# Side-chain changes in a minibinder against the Papyrusvirus minor tail protein

A tryptophan on a strand of the Papyrusvirus minor tail protein marked the site examined here, along with a nearby histidine, a short hydrophobic helix and several loops. All structures and binding outcomes below were computed, and none was measured.

Target sequence: MPKRRVTTAKQRAASKRNLEKARKAKRKGMPEGKMVTRYRHLPEAYGKDVDKTGVFRPNGSNKIHLTNKAKGSLARMLVVGDAATFAVRVNRHKLRKDPTPLSDKGEKWSWVRPKDLAGVKIRRAR

Starting sequence of the 84-residue minibinder: MSIRKVLKIILKDLKKFKKEFKKANKGKKVTDFPPVDILNDFLDFYLEQNGGSKNAKEVAKILGKELKKSPSLLDIFIDNFIDV

Predicted starting complex, target first:
Amino acid sequence: MPKRRVTTAKQRAASKRNLEKARKAKRKGMPEGKMVTRYRHLPEAYGKDVDKTGVFRPNGSNKIHLTNKAKGSLARMLVVGDAATFAVRVNRHKLRKDPTPLSDKGEKWSWVRPKDLAGVKIRRAR
Amino acid sequence: MSIRKVLKIILKDLKKFKKEFKKANKGKKVTDFPPVDILNDFLDFYLEQNGGSKNAKEVAKILGKELKKSPSLLDIFIDNFIDV
């Protein structure tokens, strides 16, 4: 209950972590903790599995590819049959750039590790 | 020719290929195959379905090049073959 009764060692550790976070954010040029929405488009059968499990199943890589487009995505054009679109809110710092400059204009591709989505709610966008 | 146009062109043949792939590889997982091998198999199938025409060769060349260069697009292509 009393916040000020936290031990001196605990206060020093917390201050050190905050400073380290600030330095990392400054070096990357991005605000700490900014959340953005990203999308993943999947075949509907796969989408039903995501509804049940709450996770994106790996397809043989340690990467979960995400796009900034909910609609008009190049990814959706690659889906055979009915497509399911999912939205996630992710920290912008977790997004790694995908080297796909030949993708459709205005579409930004990124990826995260499966562990970066631990505890993240995966919602259908349509 | 843009990648978007290529994807529109190949979609019918991709649907057919998915059916044939599933039949031919019953009991196997998509992770049993290198992604590039599945892509190359589709490119061969596409050319065969389209009589090896100049247009089909150009389409297959663009598709193959783009997906081999793009981990995102290749992974999305592979997602079509995952059984759940």

Each design was compared with the parent sequence, meaning the best one so far. Changes were carried forward only where stated.

## The target's strands and hydrophobic helix

Ser72→Ala, in binder helix 4, gave a predicted gain and was carried forward. Serine had hydrogen-bonded to target His65 and Asp98. Alanine gave up those bonds but stayed against target His65 and Trp109, and its backbone bonded to target Thr100. A small nonpolar group may suit these rings better than a hydroxyl.

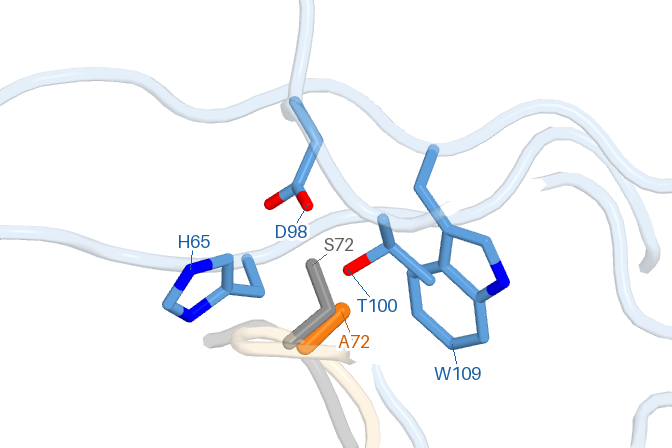
Ser72→Ala, with the old side chain in gray, the new one in orange, and target His65, Asp98, Thr100 and Trp109 in blue. Throughout, dashed lines are the polar contacts of just the one model drawn; the text goes by what most predictions agree on, which may be fewer bonds.

In helix 1, Leu7→Phe left predicted affinity about the same. The ring kept leucine's contacts with target Met77 and Leu78 and reached Leu74 as well. Binder Phe77 lost contact with target Leu78, which may have offset the addition.

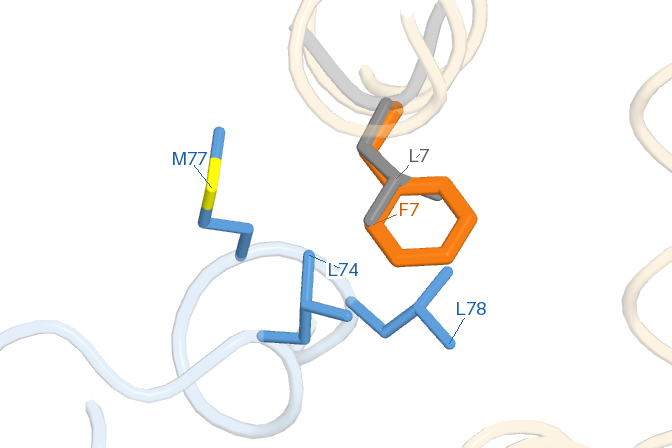
Leu7→Phe beside target Leu74, Met77 and Leu78.

Ile78→Ser and Asp79→Trp, made together in helix 4, roughly matched the parent sequence in silico. Serine hydrogen-bonded to target Asn59, where isoleucine had only rested. Tryptophan gave up aspartate's salt bridge to target Arg40 and spread across Pro43, Tyr46, Arg57 and Asn59, perhaps trading charge pairing for buried surface.

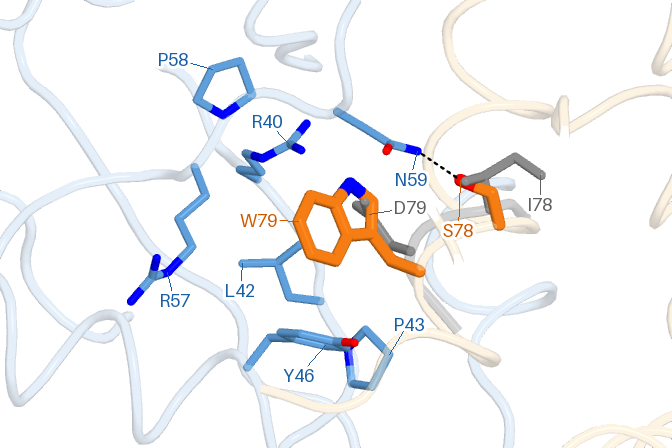
Ile78→Ser and Asp79→Trp near target Arg40, Pro43, Tyr46, Arg57 and Asn59.

Leu7→His was computed to be unfavorable. Histidine still touched target Met77 and Leu78, so the likely cost was a polar ring on a hydrophobic surface. Binder Phe77 again left target Leu78, but phenylalanine at position 7 had done that without a net penalty.

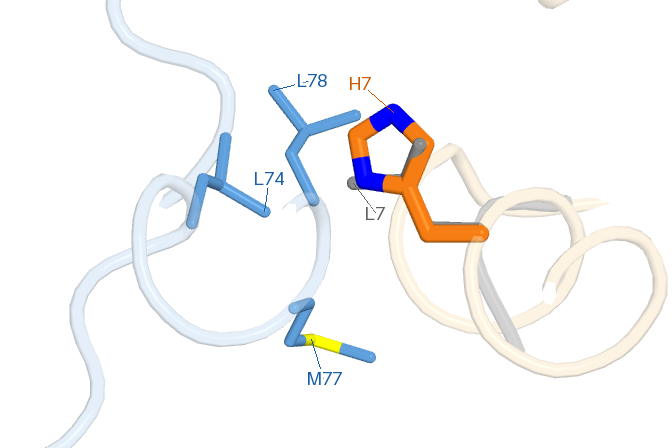
Leu7→His with target Leu74, Met77 and Leu78.

## Binder helices 1 and 2

Pairing Ile3→Leu with Ile9→Leu made little predicted difference. Position 3 only grazed target Leu74 with either side chain, and position 9 had no lasting contact with the target. These conservative swaps in helix 1 probably had little to disturb.

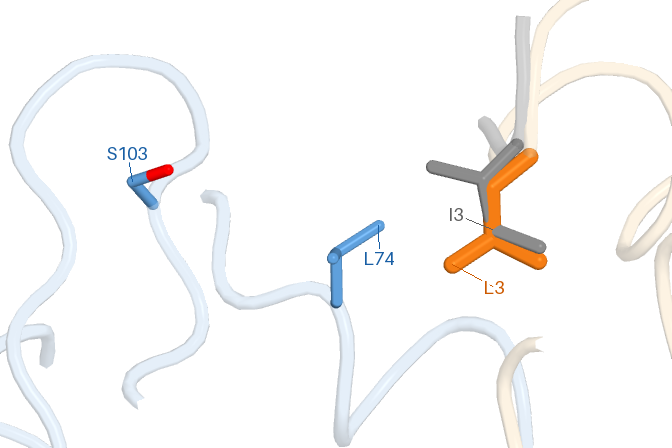
Ile3→Leu near target Leu74 and Ser103.

The design carrying Leu11→Lys and Pro35→Arg was more likely to bind, by the model, and became the parent sequence. Leu11 had only brushed target Met77 and Val79, whereas lysine donated a hydrogen bond to the Met77 backbone. In helix 2, arginine bonded to the backbone and side chain of target Asn59, where proline had made no stable contact. Either change, or both, could have supplied the gain.

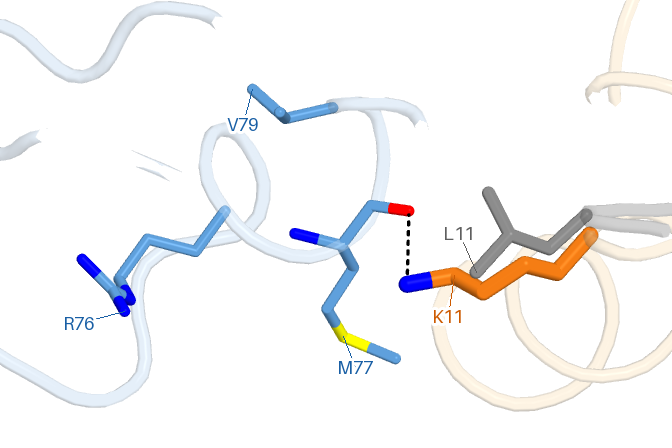
Leu11→Lys beside target Arg76, Met77 and Val79.

## Around target Trp109 and Asn59

Predicted affinity was lower with Ala72→Ile. Isoleucine kept alanine's contacts with target His65 and Trp109 and added Asp98 and Leu102, while binder Lys69 lost its bond to the backbone of target Pro101. The branched side chain may have crowded this spot.

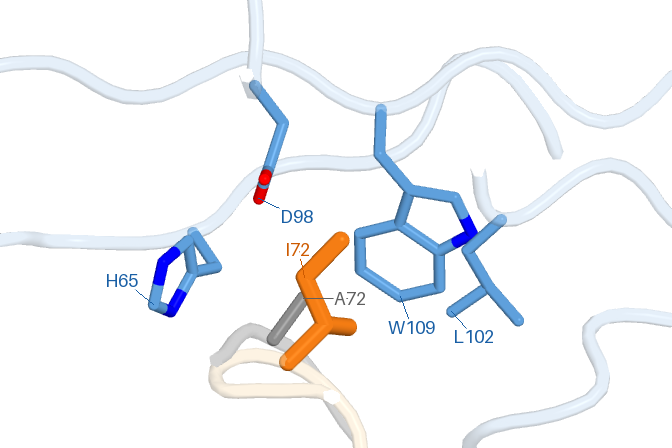
Ala72→Ile among target His65, Asp98, Leu102 and Trp109.

Arg35→Lys was computed to be about neutral. Lysine lost the hydrogen bonds to target Asn59 and only skimmed Ser61. Arginine's bonds therefore seemed dispensable, and the earlier gain may have come from binder Lys11, the removal of proline or the positive charge at position 35.

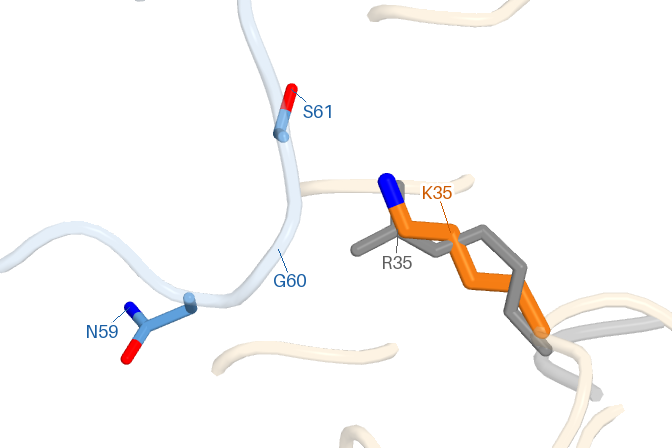
Arg35→Lys near target Asn59, Gly60 and Ser61.

A design with Leu73→Val in helix 4 underperformed in silico. Leucine had reached target Leu74, Leu78 and Leu102, but valine retained only Leu102. It was apparently too short to meet the target's hydrophobic helix.

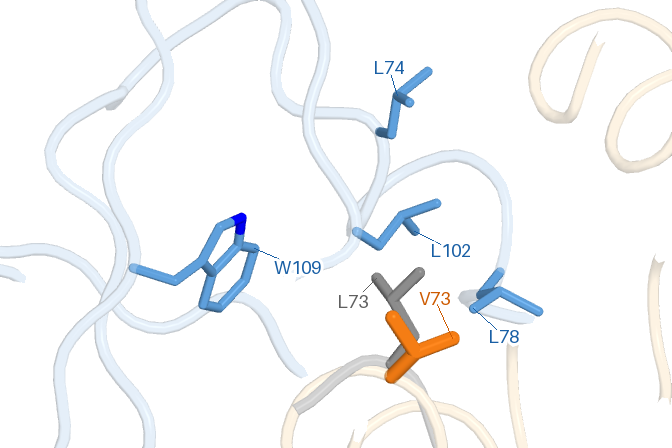
Leu73→Val with target Leu74, Leu78, Leu102 and Trp109.

Ala72→Arg brought a predicted loss. Arginine formed a salt bridge with target Asp98, yet binder Arg35, Glu66 and Lys69 all lost hydrogen bonding to the target. As with isoleucine, extra bulk seemed to cost more than the new contacts returned.

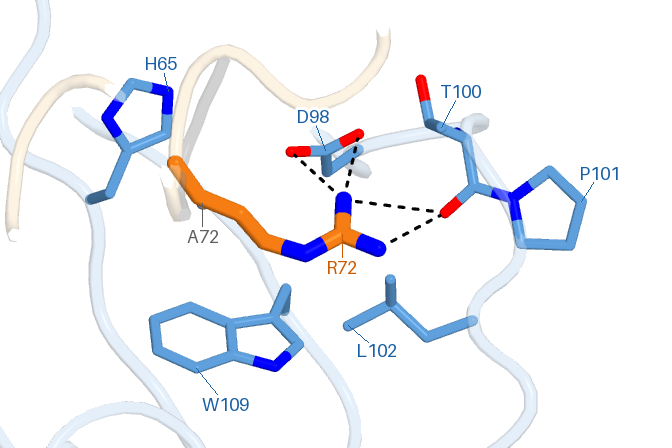
Ala72→Arg among target His65, Asp98, Thr100 and Trp109.

## The target's Met77 and Arg40 surfaces

With Leu7→Val, the binder was about as likely to bind as its parent sequence, by the model. Valine kept the contacts with target Met77 and Leu78 and also met Leu74. Alongside phenylalanine and histidine, this suggested that nonpolar character mattered more here than size.

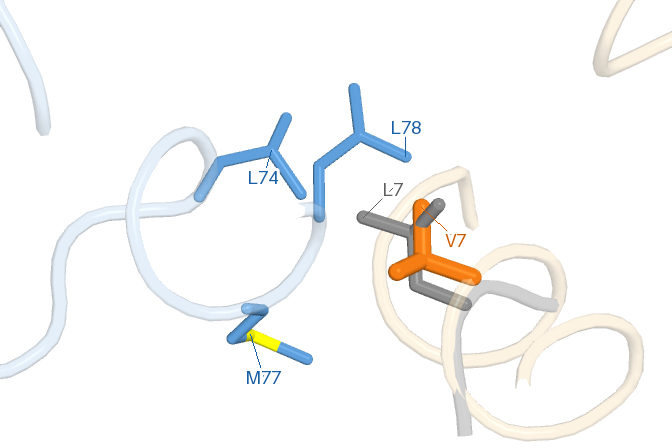
Leu7→Val beside target Leu74, Met77 and Leu78.

Asp79→Glu produced no clear predicted gain or loss. The longer acid preserved the salt bridge to target Arg40, the hydrogen bond to Asn59 and the contact with Tyr46. Reaching target Leu42 added no evident benefit.

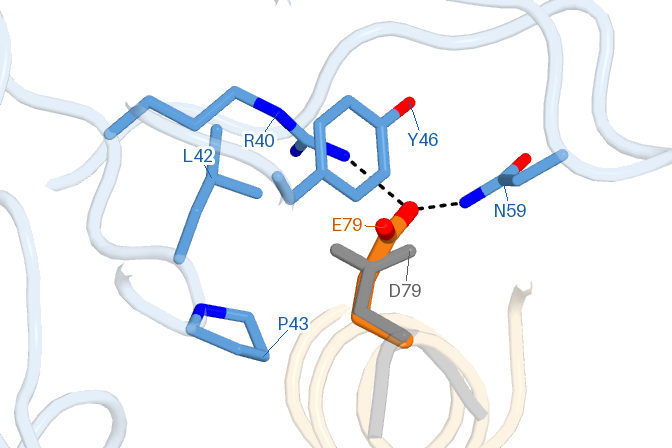
Asp79→Glu with target Arg40, Leu42, Tyr46 and Asn59.

## The target segment from Ala75 to Val80

Asn80→Val, in binder helix 4, caused a large predicted loss. The asparagine amide had hydrogen-bonded to the backbone of target Leu78 and Val80. The new side chain still touched target Val80 but could form no such bonds, probably leaving those backbone groups without a partner.

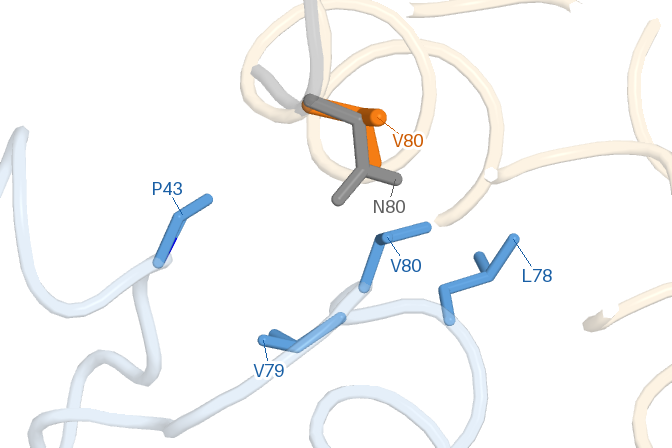
Binder Asn80→Val near target Pro43, Leu78, Val79 and Val80.

Asn80→Trp made predicted affinity far lower. Tryptophan lay against target Pro43 and Val80 without the backbone bonds, and binder Leu14 and Lys18 lost contact with target Val80. A larger surface evidently did not replace the amide.

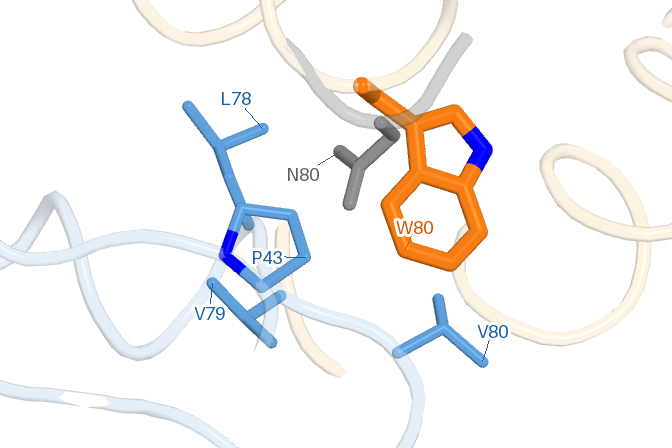
Binder Asn80→Trp near target Pro43, Leu78, Val79 and Val80.

Ile76→Ala, also in helix 4, outperformed the parent sequence in silico and was kept. Alanine still met target Ala75 and Leu78 but no longer touched Trp109, while binder Leu7 gained contact with target Leu74. Less bulk may have let the helices settle more comfortably, although the contacts alone did not establish this.

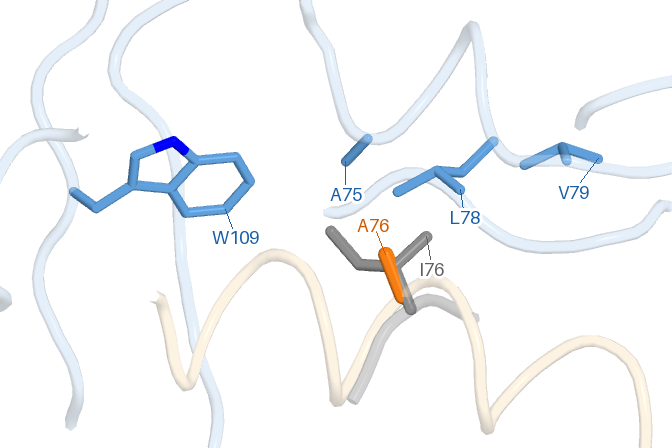
Ile76→Ala among target Ala75, Leu78, Val79 and Trp109.

## The rim of the interface

Together, Leu14→Met and Ile82→Val left predicted affinity essentially unchanged. Methionine in helix 1 took over the contact with target Val80, and valine in the terminal loop kept those with target Tyr46 and Asn59. Binder Lys11 lost its bonds to the target backbone without an evident net cost.

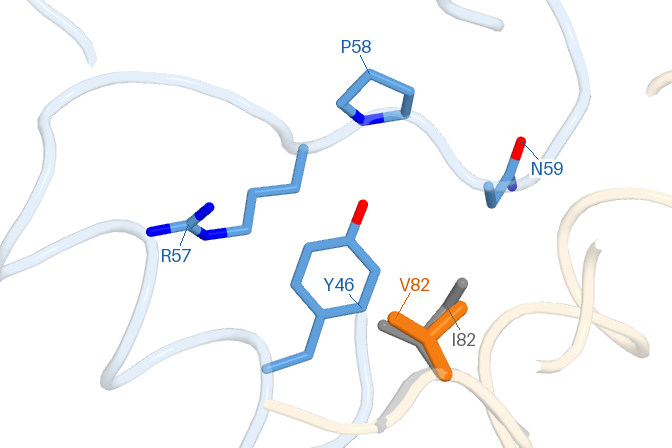
Ile82→Val beside target Tyr46, Arg57, Pro58 and Asn59.

Glu66→Asp, in helix 3, performed about the same in silico. The shorter acid exchanged a hydrogen bond to target Ser103 for contact with Leu102, suggesting that this peripheral bond contributed little.

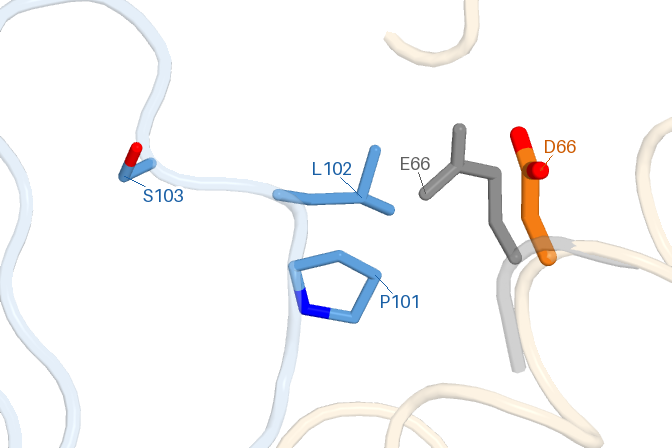
Glu66→Asp near target Pro101, Leu102 and Ser103.

## The polar residues of binder helix 4

Combining Asp75→Phe with Asn80→His was computed to be strongly unfavorable. Phenylalanine rested against target Asn59, Ser61 and His65 but lost aspartate's salt bridge to Arg40 and hydrogen bond to Asn59. Histidine retained the bonds to the backbone of target Leu78 and Val80. The loss could have reflected the missing acid, the bulk of either ring, or both, since neither change was tried alone.

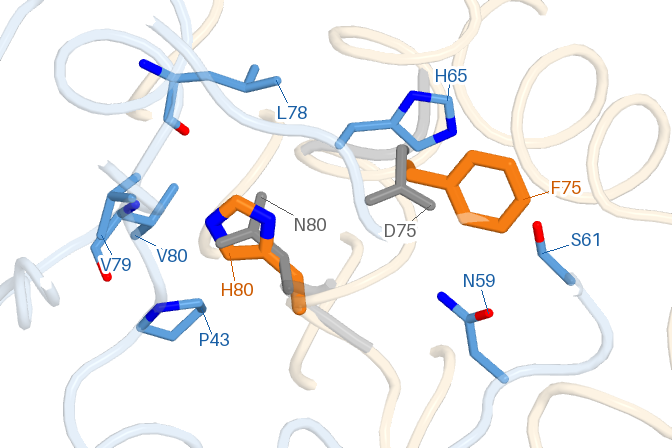
Asp75→Phe and Asn80→His with target Asn59, Ser61, His65, Leu78 and Val80.

Asp79→Tyr had little effect on predicted affinity. Tyrosine lost the salt bridge to target Arg40 but kept the bond to Asn59, added one to the Arg57 backbone and lay across Leu42, Pro43 and Tyr46. As in the design with tryptophan at position 79, aromatic contact appeared to compensate for the charge.

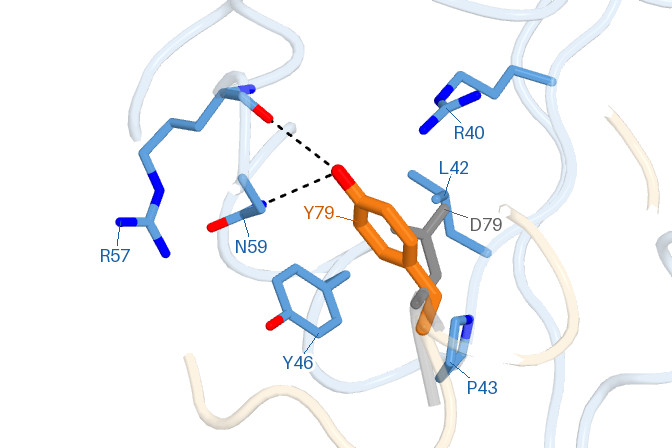
Asp79→Tyr among target Arg40, Leu42, Pro43, Tyr46, Arg57 and Asn59.

## The whole interface

The best design carried Leu11→Lys, Pro35→Arg, Ser72→Ala and Ile76→Ala. Its predicted affinity was far higher than that of the starting sequence, and its interface was modelled with confidence.

Final sequence: MSIRKVLKIIKKDLKKFKKEFKKANKGKKVTDFPRVDILNDFLDFYLEQNGGSKNAKEVAKILGKELKKSPALLDAFIDNFIDV

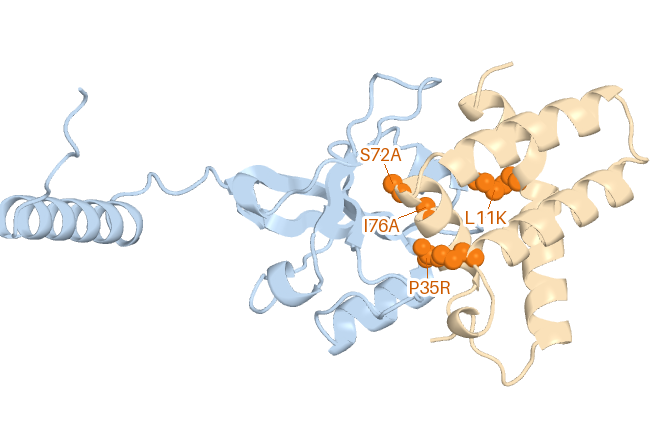
The final complex, with the target in pale blue, the binder in pale orange and the side chains that differ from the start as orange spheres.

The predictions favored an interface carried by binder helix 4, with helix 1 alongside. Along helix 4 they preferred alanine at positions 72 and 76, near target Trp109, leucine at 73 to reach target Leu74 and Leu78, and asparagine at 80 to bond to the target backbone. Aspartate at 75, paired with target Arg40, appeared worth keeping, though its role was not isolated. Lys11 and Arg35 were favored as a pair, with lysine serving about as well at 35.

Binder position 7 accepted nonpolar side chains of several sizes, position 79 accepted an acid or an aromatic ring, and conservative changes at the rim mattered little. The predictions argued against bulk at 72, a shorter side chain at 73, a polar ring at 7 and, most strongly, a hydrophobic replacement for the amide at 80.